Refining a minibinder against a Luteibacter DUF3348 protein

The target is a DUF3348 family protein from Luteibacter, possibly just one domain of it. Every structure and binding effect described here is inferred by computation, and none has been measured.

Target sequence: MAQAHPRAAVRGSTFVRLLARMAEVDAGQPGGYLPDRLSQWLSWTQSIALSSALDGAVAPLADLPGARETPTSALLDGARAALVEAVTDPQGWARARSRAIARAGGVEGSPVVRVEYSALRERYLMIQRSIQGTTGKLRGELRDHLAAASPELARLAEVDAVMEGALSPREQRLLGGVPALLEGRFDKARRAAEDHASADTAWLDVFIREMQDVLLAEIDVRFQPLEGLIEALRSPLLVSHA

Starting design: MSIEEVYKEEIEEIDEFLDALKESADPEEAEALDKLQEALREVFEEYEGSRQLYAALENMVKYMENLAPEYFEEEEE

Predicted complex (target, then binder):
Amino acid sequence: MAQAHPRAAVRGSTFVRLLARMAEVDAGQPGGYLPDRLSQWLSWTQSIALSSALDGAVAPLADLPGARETPTSALLDGARAALVEAVTDPQGWARARSRAIARAGGVEGSPVVRVEYSALRERYLMIQRSIQGTTGKLRGELRDHLAAASPELARLAEVDAVMEGALSPREQRLLGGVPALLEGRFDKARRAAEDHASADTAWLDVFIREMQDVLLAEIDVRFQPLEGLIEALRSPLLVSHA
Amino acid sequence: MSIEEVYKEEIEEIDEFLDALKESADPEEAEALDKLQEALREVFEEYEGSRQLYAALENMVKYMENLAPEYFEEEEE
Repeated sequence: MAQAHPRAAVRGSTFVRLLARMAEVDAGQPGGYLPDRLSQWLSWTQSIALSSALDGAVAPLADLPGARETPTSALLDGARAALVEAVTDPQGWARARSRAIARAGGVEGSPVVRVEYSALRERYLMIQRSIQGTTGKLRGELRDHLAAASPELARLAEVDAVMEGALSPREQRLLGGVPALLEGRFDKARRAAEDHASADTAWLDVFIREMQDVLLAEIDVRFQPLEGLIEALRSPLLVSHA
Repeated sequence: MSIEEVYKEEIEEIDEFLDALKESADPEEAEALDKLQEALREVFEEYEGSRQLYAALENMVKYMENLAPEYFEEEEE
């Protein structure tokens, strides 16, 4: 049983498809097994992401202003929409774009515009932390509601807490490594623009959209556990309680 | 195929997935994955047939598959 059993195709997993595309650094040959390549890449990026995580202290989450009401799908829809607006905020990306040019000493309108990744990376990480904080807080709140609702749902909340603890290291490795993957693609696009002596920064706008697409996909990934918890809370029980 | 049979297959799939993750995990991560497997088996045995459990399991499977992309195959469309 050394080789994992192939699973049925996971529909709509936009994040995994984007990650696979980014990990295909010159891998357009058909011989590589895609999941194996991603596993190797994720192992490498774990060293980088772990070093970053060990340097940062996670501030304790303040108590949310209490909605004492049973959570609804509208709550999740509202939180998701707010995160999507943060990801797609044109003003925020315009500022990050301007900083990337300024940090590199670039001047728009010059024969070749110099651009540095660090400002874009900073905004990516800021938004990523917001996604993590929002979904983590909602997950804890949903577990609290499950625990109060019934013994069966309290047991499910315990399973979710064990799952969060067990998968958090892999989650951090996967999601924390994405900025390094994006840097490789950024460097490739920047070198191509410099080789053509181009003042056109359309490539940078395309790259920023790619960053946004990855963050939108991360929102989808992080909402999966929340959707399961809220559906369990809302679903009528079909089993009679005699 | 009944709903219970479908979710029994998903529980087996989760077991296989967690076994595979443990092969690449360090000892601390492997122990945490063992605890998750045990917790899932206990809940399934106690509440087999619960629609609320089945709804949560489906989303747990989707989430786990996103965290371990090495187990999904490239689509040929």

The starting design has 77 residues and three helices, of which the second and third make most of the contacts. Binder L36, L40, V43, A56, M60 and M64 lie along a nonpolar helical strip of the target that includes L156, V159, V162, M163 and L167. Binder helix 3 also runs past target residues 221 to 238. Around the edges, binder glutamates form salt bridges with target R155, R170 and R173. Each variant below is made from the working design, meaning the best so far, and is compared with it. All edits are to the binder.

1. N59->A shortens an asparagine in helix 3 that rests against target E227 and G228. Predicted affinity falls, and the model cannot place the variant with confidence. Alanine lacks both the reach and the hydrogen-bonding amide of asparagine, and either may matter on this polar patch. The starting design remains the working design.

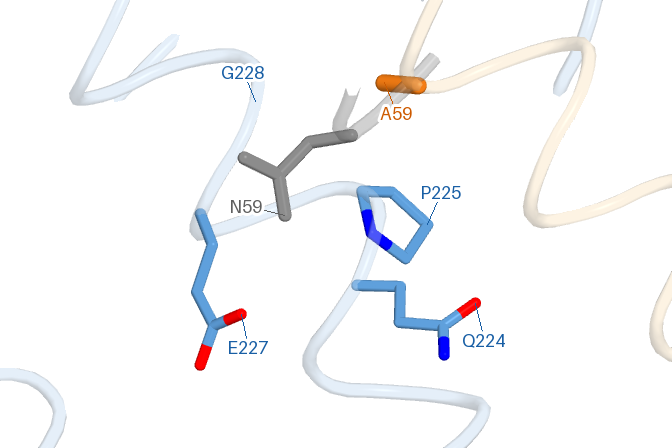
N59->A near target Q224, E227 and G228, with the old side chain gray, the new one orange and target residues blue, as in all the close-ups. In every panel, a dashed line is a polar contact in that particular model; the text goes by what most predictions agree on, which may be fewer bonds.

2. P69->A replaces a proline in the loop after helix 3, where it contacts target V16 and L38. This variant is predicted to bind worse, and its position on the target is uncertain. The proline ring probably both supplies nonpolar contact and restrains the loop, jobs that alanine does less well. The proline stays.

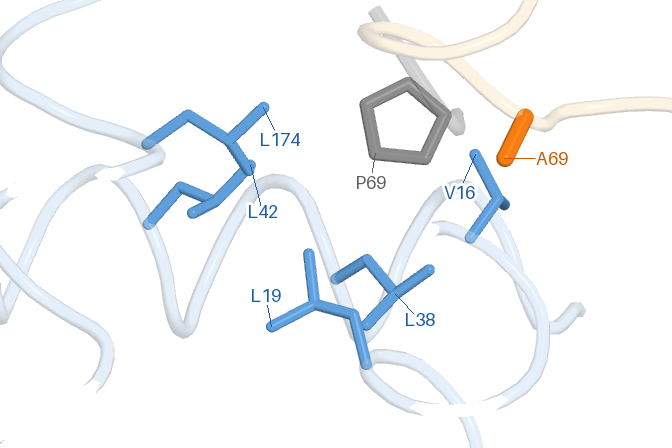
P69->A, overlaid on the earlier pose, with target V16, L19 and L38.

3. A56->F puts an aromatic ring on helix 3, where alanine touches only target L156. Predicted affinity rises. The phenylalanine keeps that contact and reaches target V159, D160 and L229, while the binder shifts and its Q52 loses touch with target A232. The likely explanation is that alanine left a largely hydrophobic space unfilled. F56 joins the working design.

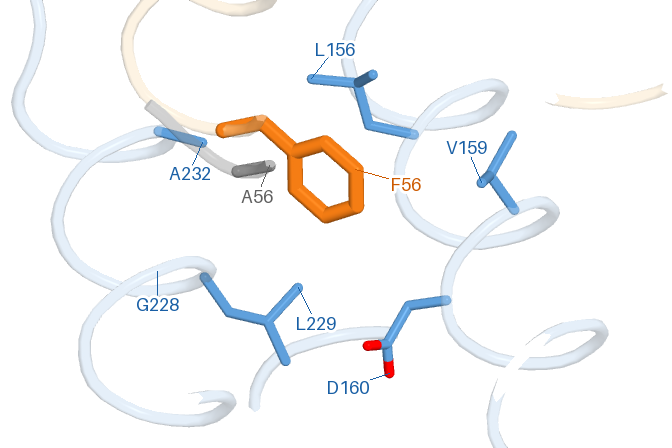
A56->F among target L156, V159, D160 and L229.

4. This variant combines S24->T, Y47->N, Q52->L and N59->D. In helix 1, S24 grazes target R170, and the loop residue Y47 lies against target E152 and R155. In helix 3, Q52 contacts target L153 and L237, and N59 contacts target G228. By the model, the variant is less likely to bind, and no reliable pose emerges. Losing the tyrosine ring or placing an acid near target E227 could contribute, but the edits cannot be judged separately. None is kept.

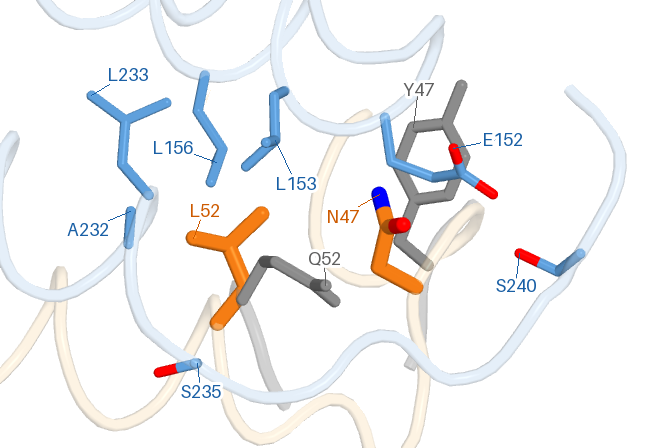
Q52->L and Y47->N, overlaid on the earlier pose, with target E152, L153 and A232.

5. L36->Y enlarges a helix 2 leucine that sits against target V162 and M163. Predicted affinity falls sharply, leaving no convincing arrangement of the complex. A rigid ring tipped with a hydroxyl may be too bulky or too polar for this close, nonpolar contact. The edit is dropped.

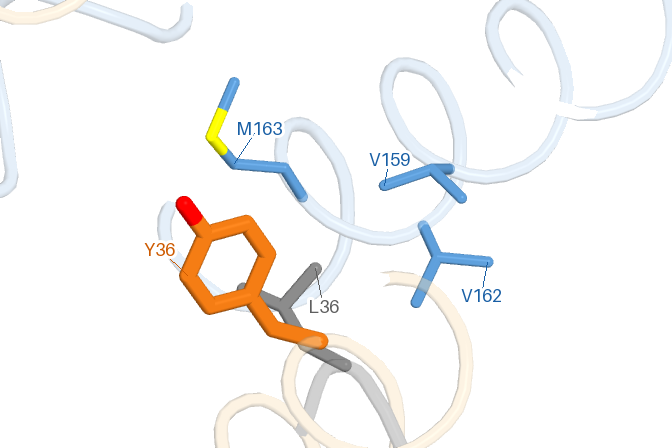
L36->Y, overlaid on the earlier pose, with target V159, V162 and M163.

6. L36->S gives the same position, facing target V162 and M163, a small polar side chain. The variant is predicted to bind worse, though the loss is milder than with tyrosine, and its pose is again uncertain. Serine presumably leaves the nonpolar surface poorly covered. Together, the two results suggest a need for a medium-sized hydrophobic residue, and L36 is retained.

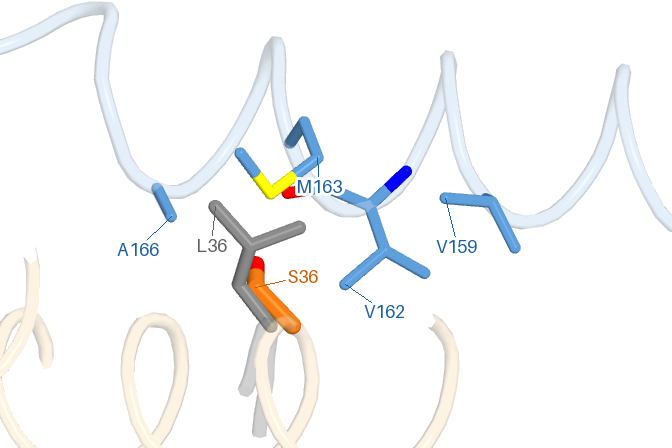
L36->S beside target V162, M163 and A166.

7. E46->L swaps a helix 2 glutamate, which forms a salt bridge with target R155, for a nonpolar residue. The model finds this variant far less likely to bind and settles on no dependable pose. Leucine cannot pair with the arginine's charge, so the bridge appears important even though binder E42 engages the same arginine. E46 stays.

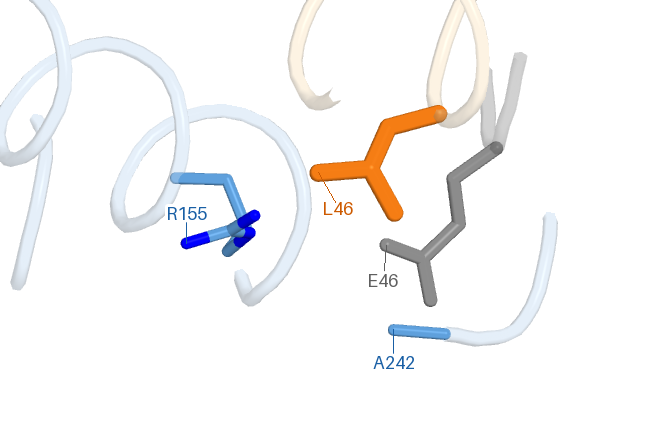
E46->L, overlaid on the earlier pose, with target R155.

8. L21->K introduces a positive charge in helix 1, where leucine only brushes target L167 and R170. Predicted affinity drops steeply, and the binder's placement becomes unclear. Such light contacts do not explain so large an effect. Lysine may be repelled by the arginine, or the leucine may help hold the binder's own helices together. The working design is unchanged.

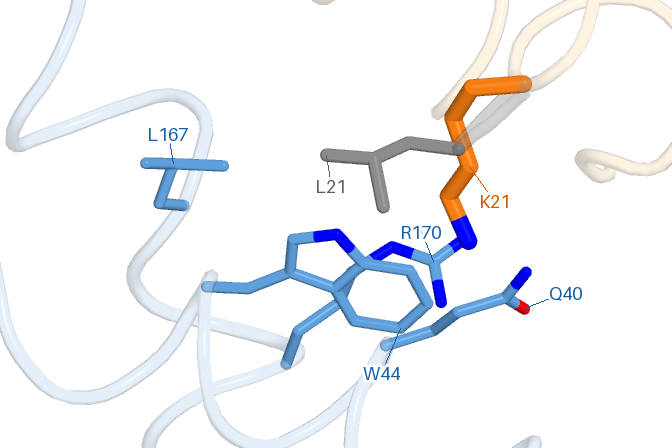
L21->K, overlaid on the earlier pose, with target L167 and R170.

9. S24->Y, Q52->L, Y63->L and L67->N are made together. S24 lightly touches target R170, and Q52 meets target L153 and L237. Farther along helix 3, Y63 lies on target V221, Q224 and P225, while L67 just reaches target V221. The combination is predicted to bind much worse and has no trustworthy pose. Giving up the broad ring of Y63 is one plausible cost, but any of these edits could be responsible. All are discarded.

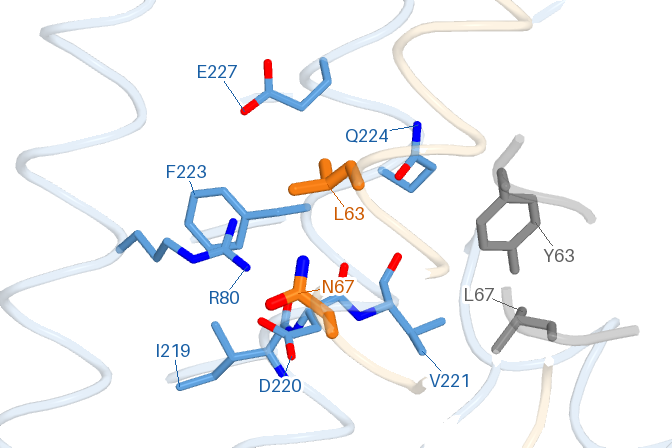
Y63->L and L67->N, overlaid on the earlier pose, with target D220, V221 and Q224.

10. Q52->R lengthens and charges the helix 3 residue that contacts target L153 and L237. Predicted affinity rises sharply. The arginine forms a salt bridge with target E152, packs against target L153, and hydrogen-bonds to the backbone of target A232 and S235. The pose shifts too, bringing binder L33 onto target A166 and binder E70 onto target P35. Arginine probably suits this site because its stem can lie along a leucine while its tip serves both an acid and backbone carbonyls. The working design now carries R52 and F56.

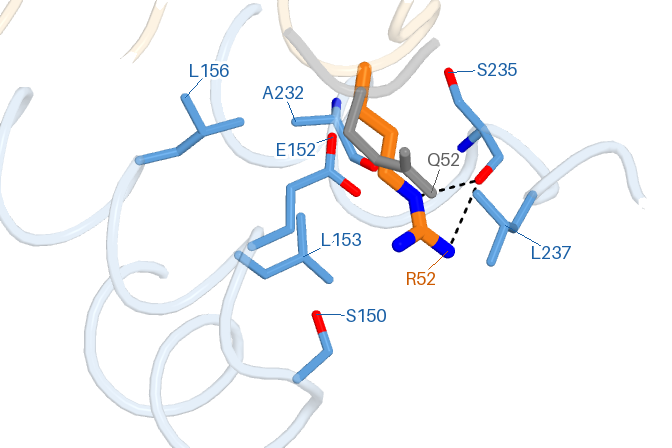
Q52->R among target E152, L153, A232 and S235.

11. The edits here are L36->N, L40->R, L67->V and E74->K. In helix 2, L36 covers target V162, M163 and A166, and L40 touches target V159. L67 lies against target L167 and E171, with a backbone hydrogen bond to target R170, and E74 in the tail touches target A9. By the model, binding becomes much less likely, with no well-defined complex. Putting polar groups on the hydrophobic strip is a likely cause, consistent with the earlier results at position 36, though no edit is isolated. The variant is set aside.

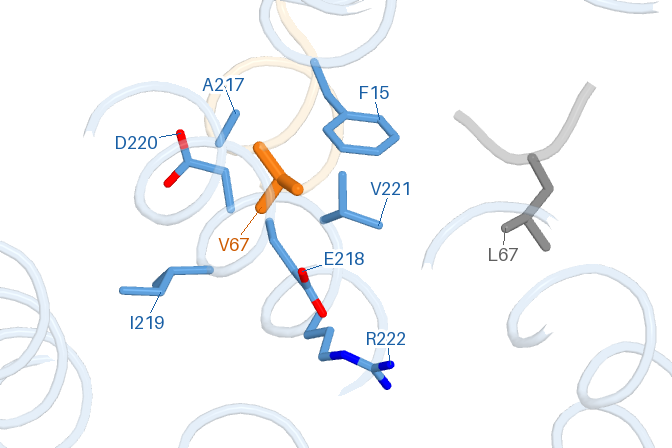
L67->V, overlaid on the earlier pose, with target D220, V221 and R222.

12. N59->D, now on its own, turns the amide beside target E227 and G228 into an acid of nearly the same shape. The variant is predicted to bind far worse, and the model cannot position it reliably. Repulsion from target E227 and the loss of a hydrogen-bond donor are both plausible. Since alanine also lowered predicted affinity, the site seems to favor a neutral polar group. N59 is kept.

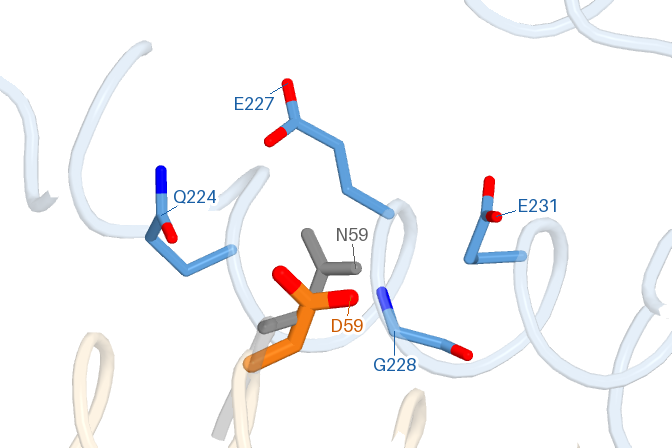
N59->D near target Q224, E227, G228 and E231.

13. E76->N removes a charge near the end of the tail, where the glutamate has no lasting contact with the target. Predicted affinity is essentially unchanged. The asparagine finds no steady partner either, which probably explains the indifference. The working design keeps E76.

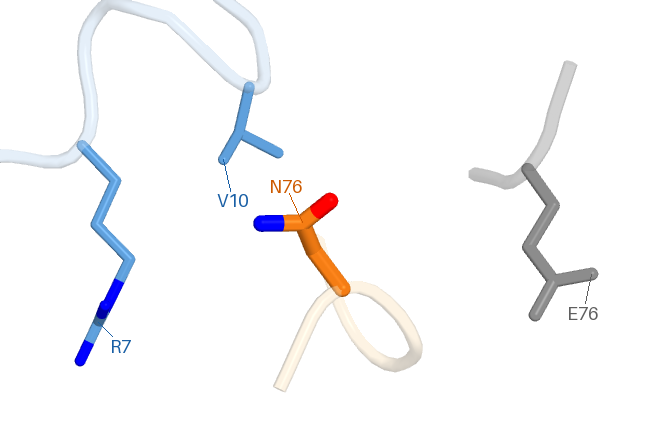
E76->N, with the old binder overlaid on the new pose, and target R7 and V10.

14. Y7->T and L21->I in helix 1 are combined with F72->N and E74->Y in the tail. Y7 and F72 make no steady target contact, L21 rests on target R170, and E74 touches target A9. This variant is predicted to bind much better. Y74 now packs against target L34 and P35, N72 skims target V16, and I21 still meets target R170. T7 stays clear of the target, and binder L40 loses its contact with target V159. The new tyrosine may anchor the tail on a nonpolar patch, but the gain can only be credited to the set. All four edits enter the working design.

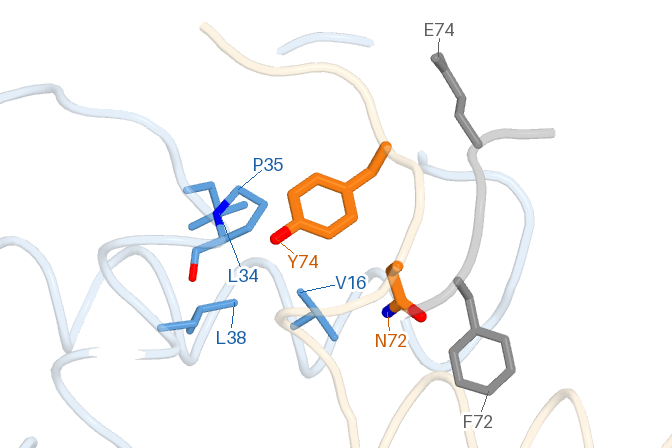
E74->Y and F72->N, with the old binder overlaid on the new pose, and target V16, L34, P35 and L38.

15. This variant brings together A32->V, L33->Y, K62->A and L67->V. A32 and L33 in helix 2 both touch target A166, and K62 in helix 3 lies against target Q224. L67 contacts target L167 and E171 and hydrogen-bonds through its backbone to target R170. Predicted affinity falls a long way, and no clear pose is found. Larger side chains may crowd target A166, while shorter ones may loosen helix 3. L67->V appeared in variant 11 as well, but never alone, so its role is unresolved. None of the edits is adopted.

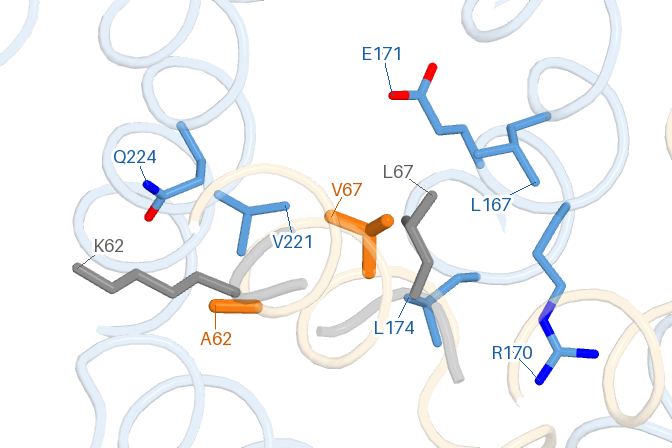
L67->V and K62->A, overlaid on the earlier pose, with target L167, R170, E171 and Q224.

16. E73->V makes a tail residue nonpolar at a position with no persistent target contact. The variant is predicted to bind about as well as before. V73 reaches target L34, but binder Y74 lets go of that same residue. Binder L40, F56 and Y63 also pick up target V159, L229 and V221, respectively, without evident benefit. The tail may simply be trading one contact for another, and the edit is not carried forward.

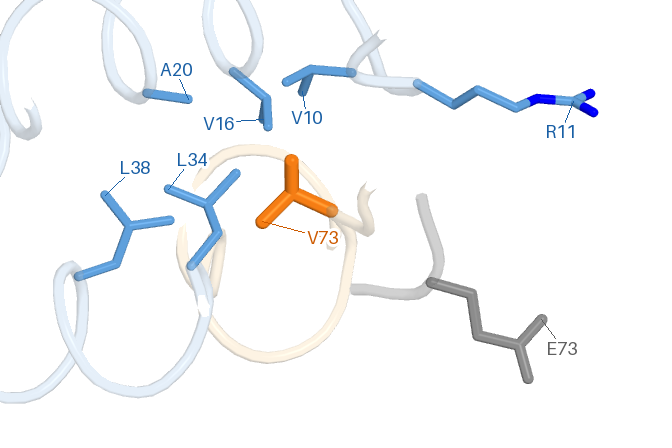
E73->V, with the old binder overlaid on the new pose, and target V16, L34 and L38.

The best design overall is variant 14, which carries Y7->T, L21->I, Q52->R, A56->F, F72->N and E74->Y. It is predicted to bind far better than the starting design, and its interface is modelled with confidence.

Final design: MSIEEVTKEEIEEIDEFLDAIKESADPEEAEALDKLQEALREVFEEYEGSRRLYAFLENMVKYMENLAPEYNEYEEE

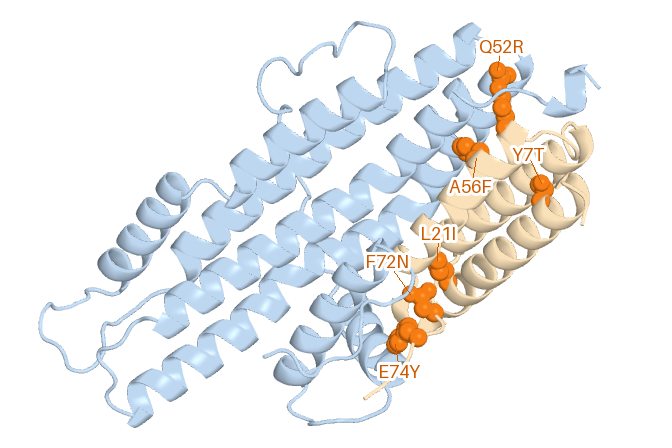
The whole final complex, with the target pale blue, the binder pale orange and the side chains that differ from the start shown as orange spheres.

Against this target, the predictions favor a binder that covers the hydrophobic strip with side chains of the right size. That means an aromatic ring at binder position 56, against target L156 and V159, and leucine at position 36, against target V162 and M163. At the edges they favor complementary charge, with binder R52 facing target E152 and the backbone near target S235, and binder E46 facing target R155. They also favor the neutral amide of binder N59 near target Q224 and G228, and binder P69 against target V16 and L38.

The evidence is less direct for binder Y47, Y63 and L67, which were changed only in groups predicted to bind worse. Binder Y74 on target L34 and P35 is promising, but it too was tested only alongside other edits. The predictions argue against tyrosine or serine at binder position 36, lysine at 21, leucine at 46, alanine or aspartate at 59, and alanine at 69. The single edits at tail positions 73 and 76 make little predicted difference.